Designing a minibinder against a PepSY domain-containing protein

The target was a PepSY domain-containing protein from Synechococcales.

Target sequence: MATIALATALGLPAPTRADTTPDPARVVAQAPAPAITMQQAINTATEAVPGGRVIEIDLDREKGRVIWEALVESSTGRFEIYVDATTGQIVKKERDD

Starting binder sequence: GPYNNRPANIRVVPRFRRIGRPPGAFRRASPVRRRMTLAQAARIVQAVLAEADRRGLDVRIRVRLNA

A model of the two together, with the target as the first chain:
């Protein structure tokens, strides 16, 4: 239910109907999840900013690369922590104001 | 700690590829706002990612955690 509504809300291009109609009776939820879950990315980002708390997290997929981008707020400032969703490694950390 | 398990007021904000910028007469519609747990938000993000993977589309999905 929510999955179909979200796909429609994304404004996906109109596919060729003969090849792309999903078959609900044969739906195979076999697309692999990112190796790093949202909770794992939050944990990693929290550890990277001592005393910090994640206030926002985005999943950004571009050209097959998936990155968790966590906005972490702490007493010393806000930081954006980029976590590769495949390897779990922090790709970048930068101050965000 | 107990703050790590509290329910979050999470809003899932799908990012769309803009095909054209509407004129200024259209107010930007609010993103979908649903109060949900972090686990529910994670499931929605996974479902959107799986669909984007199947179609080869780029997306960004924003989850705001009200702490």

All the structures and binding effects described here were computed, and none was measured.

We began with Ile44 to Met in the binder, and predicted binding stayed put. From the binder's helix, Ile44 had rested against the target's Leu6. Methionine found no lasting partner, the pose shifted, and the binder's Arg17 reached the target's Glu62. The starting sequence remained the working design.

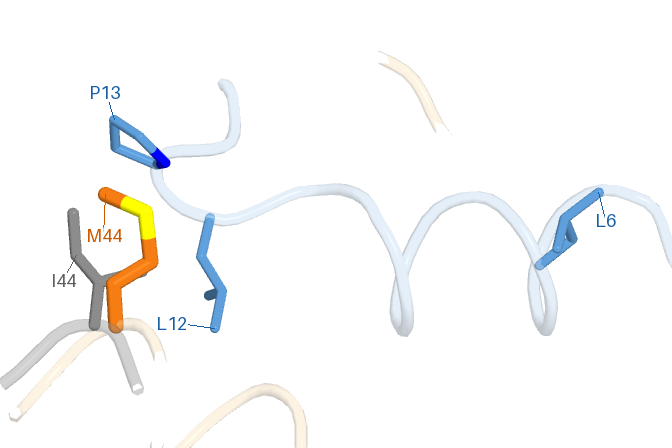
Ile44 to Met is shown with the target's Leu6, Leu12 and Pro13, with the old side chain gray, the new one orange and target residues blue. The close-ups each come from a single predicted structure, whose polar contacts are dashed; some don't hold up in repeat predictions, and the text doesn't count them.

The variant carrying Ala41 to Leu was predicted to fall far short of the working design. This helical alanine had only grazed the target's Met38, and with leucine there, the binder could not be placed reliably. My inference was that the site had little room for a larger side chain.

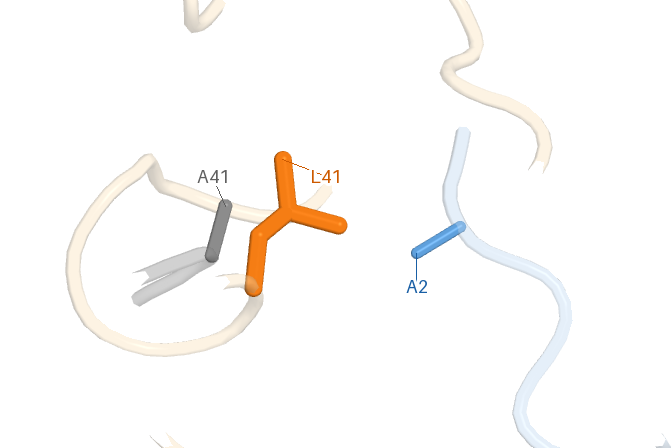
Ala41 to Leu is shown with the target's Ala2.

My read on Leu49 to Pro was a probable loss in affinity. Leucine had packed against the target's Pro34, Leu59 and Arg61, whereas proline only brushed Arg61. The pose moved, and the binder's Asp53 and Asp58 lost their salt bridges to that arginine. Proline offers less reach and tends to disrupt helices, and both probably mattered.

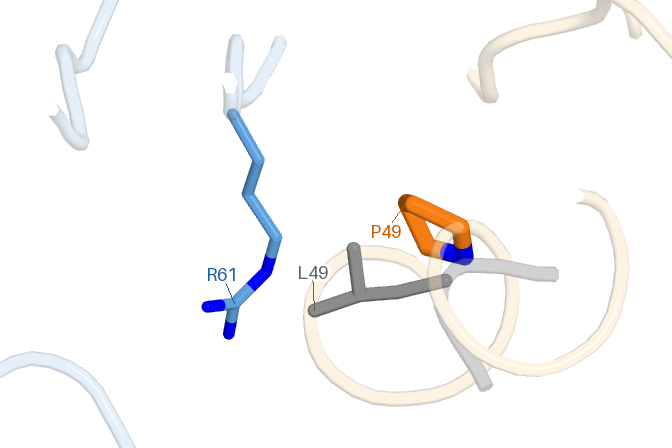
Leu49 to Pro is shown with the target's Arg61, the old binder overlaid on the new pose.

For the Phe16 to Met variant, the computed result was parity with the working design. Neither side chain, on the binder's first strand, kept a steady hold on the target, so there was apparently little to lose.

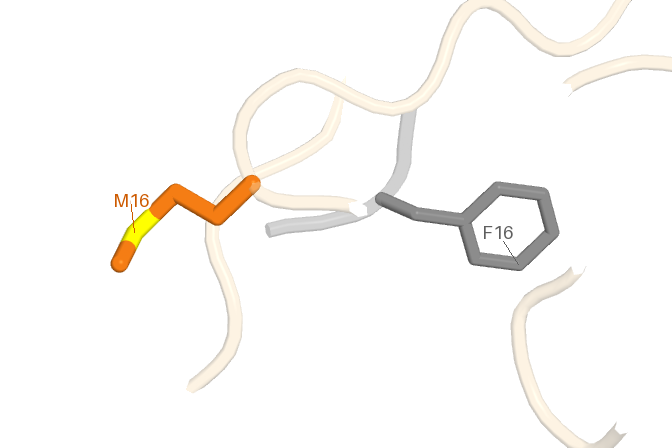
Phe16 to Met is shown with the old binder overlaid on the new pose and no target residue near enough to draw.

Ile61 to Asp produced far looser predicted binding. Ile61 lay in the binder's third strand, which paired with a target strand, and its backbone hydrogen-bonded to the target's Leu59. With aspartate, no trustworthy pose emerged. Aspartate is a poor strand former, and its charge is costly to bury, so it may have undermined the pairing.

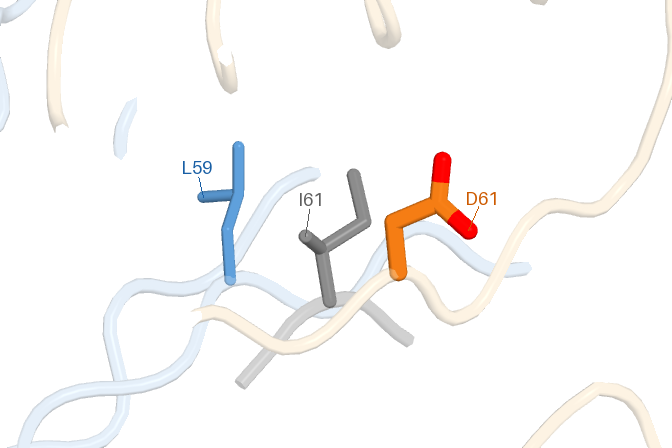
Ile61 to Asp is shown with the target's Leu59.

The modelled outcome for Ala41 to Asn together with Val63 to Gly was a large loss. Val63 had both packed on the target's Ile57 and hydrogen-bonded to its backbone, while Ala41 had lain just against the target's Met38. The variant had no dependable pose. Glycine could have loosened the strand, or asparagine could have crowded the helix, and the two effects could not be separated.

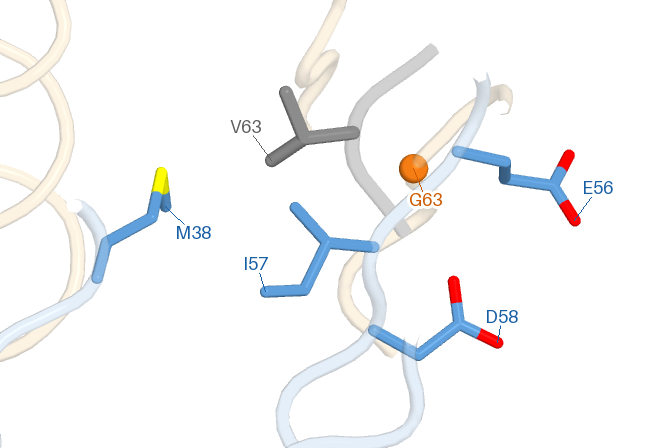
Val63 to Gly is shown with the target's Met38, Glu56, Ile57 and Asp58, the variant overlaid on the earlier pose.

With Phe16 to Met and Val63 to Ala, predicted binding went down, and the binder's placement was again uncertain. Because Met16 alone had been neutral, suspicion fell on position 63. Alanine lacks the branched side chain with which valine had covered the target's Ile57, and it is less at home in a strand.

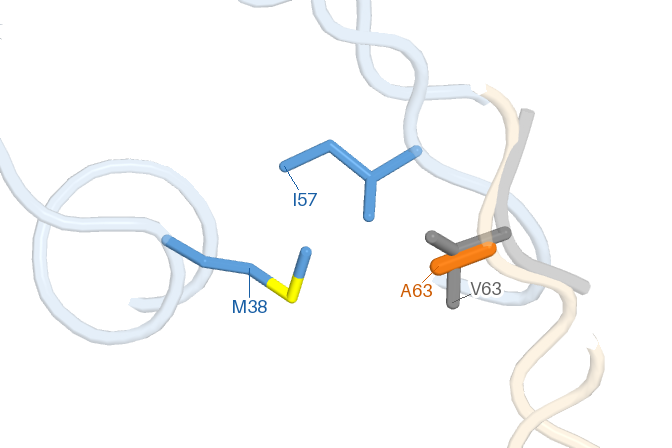
Val63 to Ala is shown with the target's Met38 and Ile57.

The binder carrying Leu57 to His matched the working design in predicted binding. Both residues made a backbone hydrogen bond to the target's Arg61, an interaction that needs no particular side chain. The pose shifted and brought the binder's Leu65 against the target's Ile42, without any net benefit.

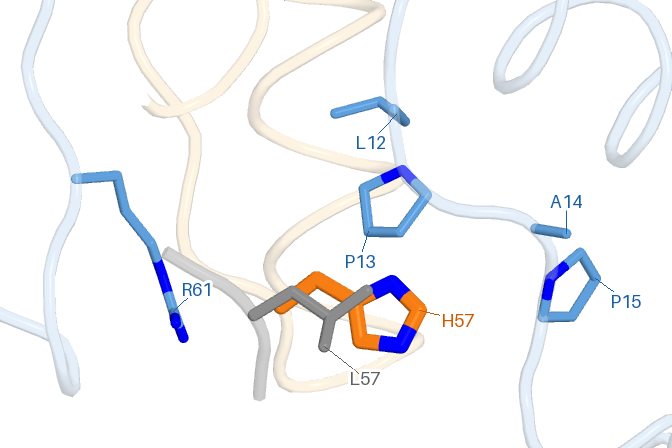
Leu57 to His is shown with the target's Leu12, Pro13, Ala14, Pro15 and Arg61.

Ala50 to Asp, as I read the prediction, probably made no real difference. Neither residue at this helical position engaged the target consistently. Elsewhere, the binder's Phe16 and Arg55 picked up the target's loop at Leu12 and Pro13, while its Ala42 and Asp58 lost their respective holds on the target's Met38 and Arg61. These changes may have offset one another.

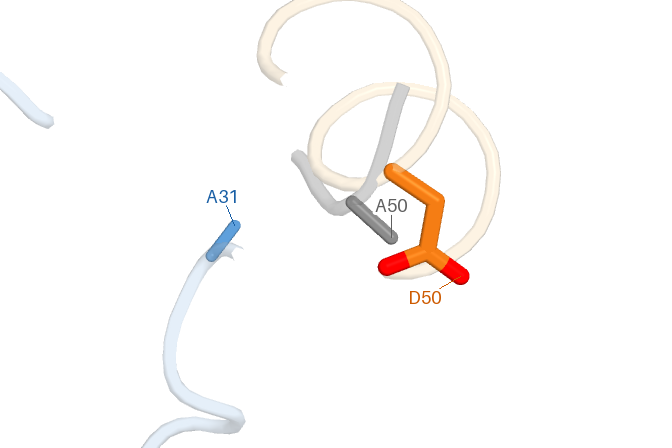
Ala50 to Asp is shown with the target's Ala31.

When Arg62 to Asn was combined with Val63 to Phe, the computed result was a severe loss, with no reliable pose. Arg62 had formed salt bridges with the target's Glu56 and Asp58, which a short, neutral asparagine cannot do. Phenylalanine, meanwhile, may have been too bulky for valine's place against the target's Ile57. Either mutation could have been responsible.

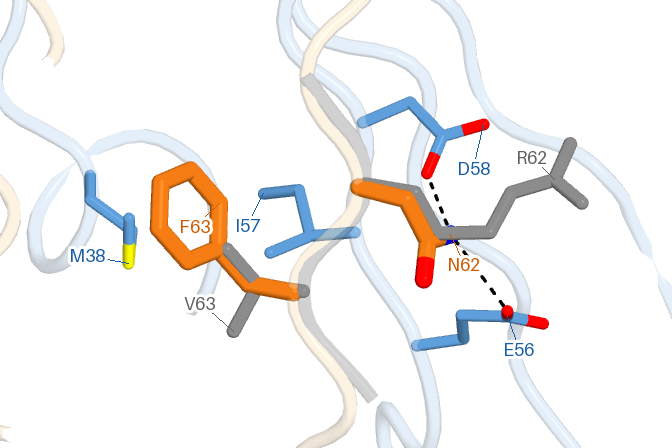
Arg62 to Asn and Val63 to Phe are shown with the target's Met38, Glu56, Ile57 and Asp58.

Asp58 to Asn in the binder gave equivalent predicted binding. In a shifted pose, asparagine still touched the target's Glu62 and hydrogen-bonded to the backbone of its Lys63. Removing the charge cost a salt bridge with the target's Arg61, but it also ended a like-charge encounter with Glu62, plausibly an even trade.

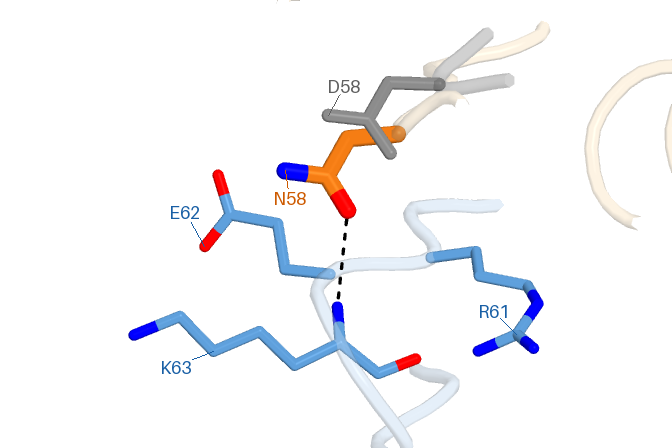
Asp58 to Asn is shown with the target's Arg61, Glu62 and Lys63.

The predicted outcome for Val45 to Gly was a loss. Valine had reached from the binder's helix into a hydrophobic patch formed by the target's Met38, Leu59 and Trp68. The glycine variant could not be positioned with confidence, probably because it left that patch uncovered and made the helix more flexible.

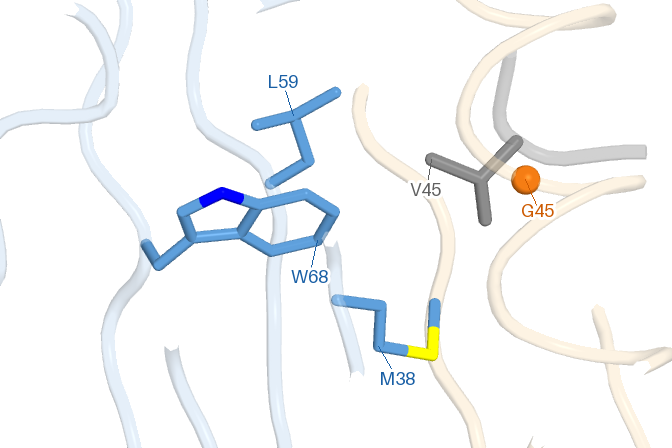
Val45 to Gly is shown with the target's Met38, Leu59 and Trp68, the variant overlaid on the earlier pose.

With Phe16 to Tyr, computed binding held level. Tyrosine settled against the target's Pro13, where phenylalanine had lacked a steady partner. However, the pose moved, and the binder's Arg60 let go of the target's Asp58 and Glu69. A new contact did not guarantee a better interface overall.

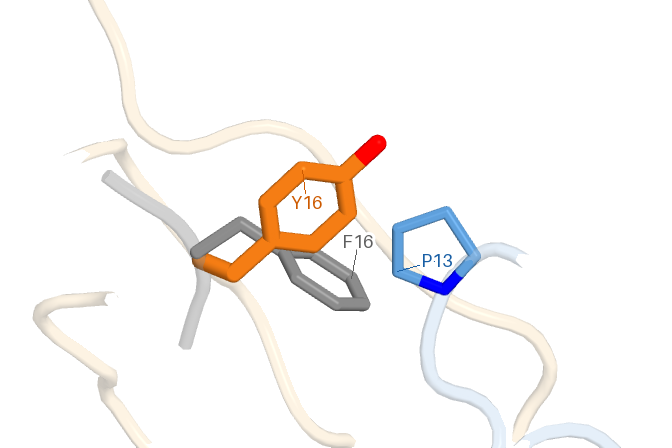
Phe16 to Tyr is shown with the target's Pro13, the old binder overlaid on the new pose.

The variant carrying Ala50 to Arg and Ile61 to Val was predicted to bind about as well as the working design. Position 50 still had no regular contact, and Val61 preserved the backbone bond to the target's Leu59. Valine is hydrophobic and branched like isoleucine, which probably explained why it was tolerated where aspartate had not been.

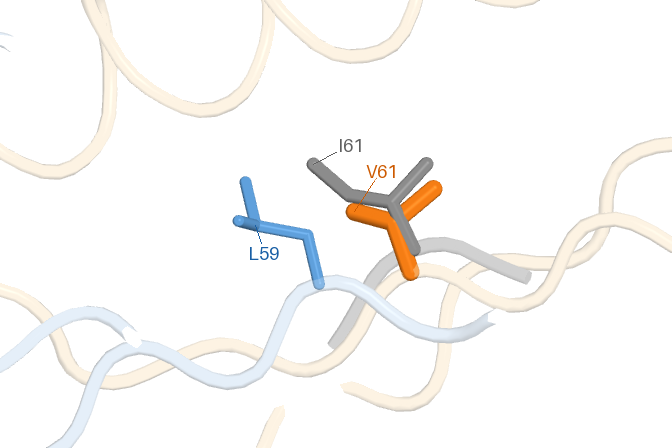
Ile61 to Val is shown with the target's Leu59.

I read Ile44 to Leu with Ile61 to Val as probably no change in predicted affinity. Val61 again paired with the target's Leu59. Leu44, like methionine before it, lost touch with the target's Leu6, suggesting that this contact was dispensable. The binder's Val48 and Arg55 gained contacts with the target's Leu10 and Pro13, respectively, but the starting sequence stayed the working design.

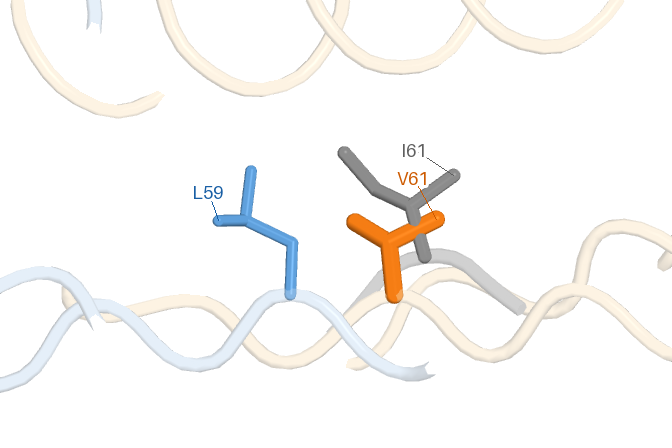
Ile61 to Val, here accompanying Ile44 to Leu, is shown with the target's Leu59.

For Arg54 to Asn, the modelled result was on a par with the working design. The pose shifted, but neither residue at this helical position held on to the target, so the positive charge seemed to contribute little.

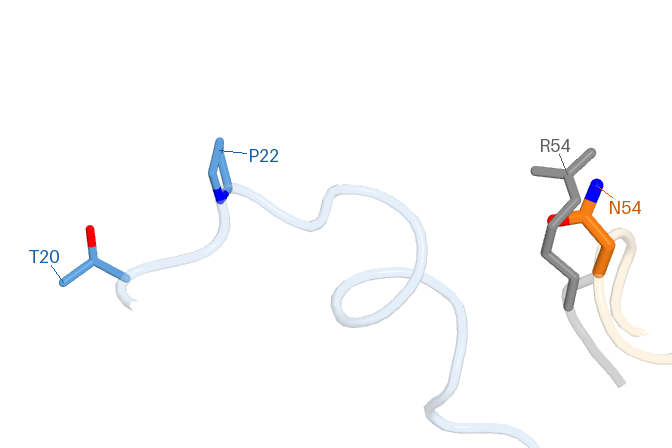
Arg54 to Asn is shown with the target's Thr20 and Pro22.

Leu65 to Phe produced far tighter predicted binding. Near the end of the binder's third strand, leucine had packed on the target's Val54 and Ile55. Phenylalanine kept those contacts and the backbone bond to Ile55, and extended to the target's Ile42, Glu56 and Ile57. The larger ring appeared to fill a mostly hydrophobic site between the target's helix and strand.

Farther away, the binder's Ser30 formed a backbone hydrogen bond with the target's Leu10, and its Phe16 and Glu51 met the target's Leu12, although its Asp58 lost the salt bridge to the target's Arg61. This variant became the working design.

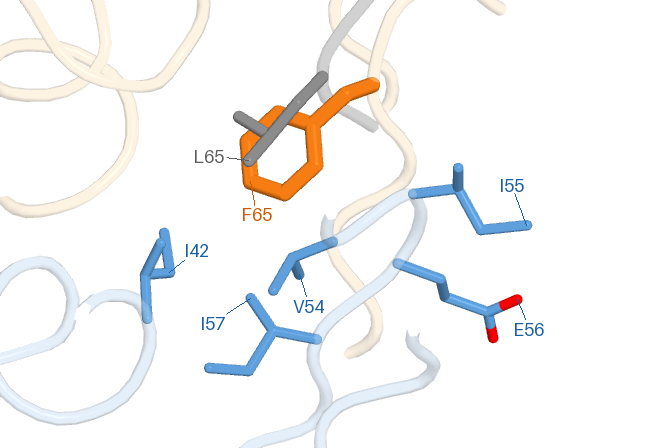
Leu65 to Phe is shown with the target's Ile42, Val54, Ile55, Glu56 and Ile57.

The computed outcome for Leu49 to Phe with Asp58 to Glu, added to that working design, was a gain. Phe49 retained leucine's contacts with the target's Pro34, Leu59 and Arg61 and also reached its Val66. Glu58 only skimmed the target's Arg61, giving up both the hydrogen bond to the target's Lys63 and the unfavorable closeness to its Glu62. Fuller packing, reduced repulsion or both could have helped, and the two mutations were carried forward together.

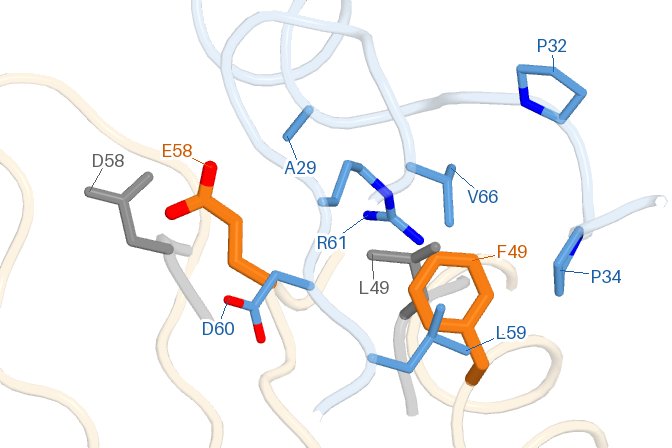
Leu49 to Phe and Asp58 to Glu are shown with target residues including Pro34, Leu59, Arg61 and Val66.

The best design overall therefore carried Leu49 to Phe, Asp58 to Glu and Leu65 to Phe. It was predicted to bind far better than the starting binder, with a confidently modelled interface.

Final binder sequence: GPYNNRPANIRVVPRFRRIGRPPGAFRRASPVRRRMTLAQAARIVQAVFAEADRRGLEVRIRVRFNA

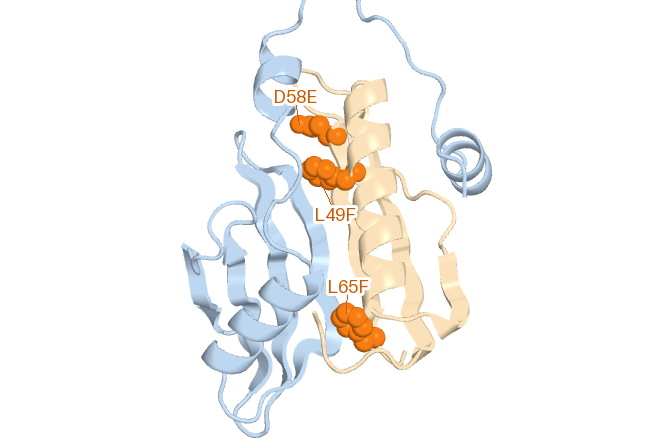
The final complex is shown with the target pale blue, the binder pale orange and the side chains that differ from the start as orange spheres.

So what did this target want? The predictions favored a binder strand paired through positions 61, 63 and 65 with the target's Leu59, Ile57 and Ile55. That meant isoleucine or valine at 61, valine at 63 and, most clearly, phenylalanine at 65. Alongside them, the binder's Arg60 and Arg62 complemented the target's acidic Asp60, Glu56 and Asp58, though neither arginine was tested alone.

On the binder's helix, the predictions favored a small residue at 41, a hydrophobic one such as valine at 45 against the target's Met38 and Leu59, and a large hydrophobic one at 49, with Asp53 nearby to pair with the target's Arg61. Binder positions 16, 44, 50, 54, 57 and 58 tolerated the substitutions tried. The changes to avoid, by these predictions, were bulk at 41, glycine at 45, proline at 49, aspartate at 61 and, less certainly, a much smaller or larger side chain at 63.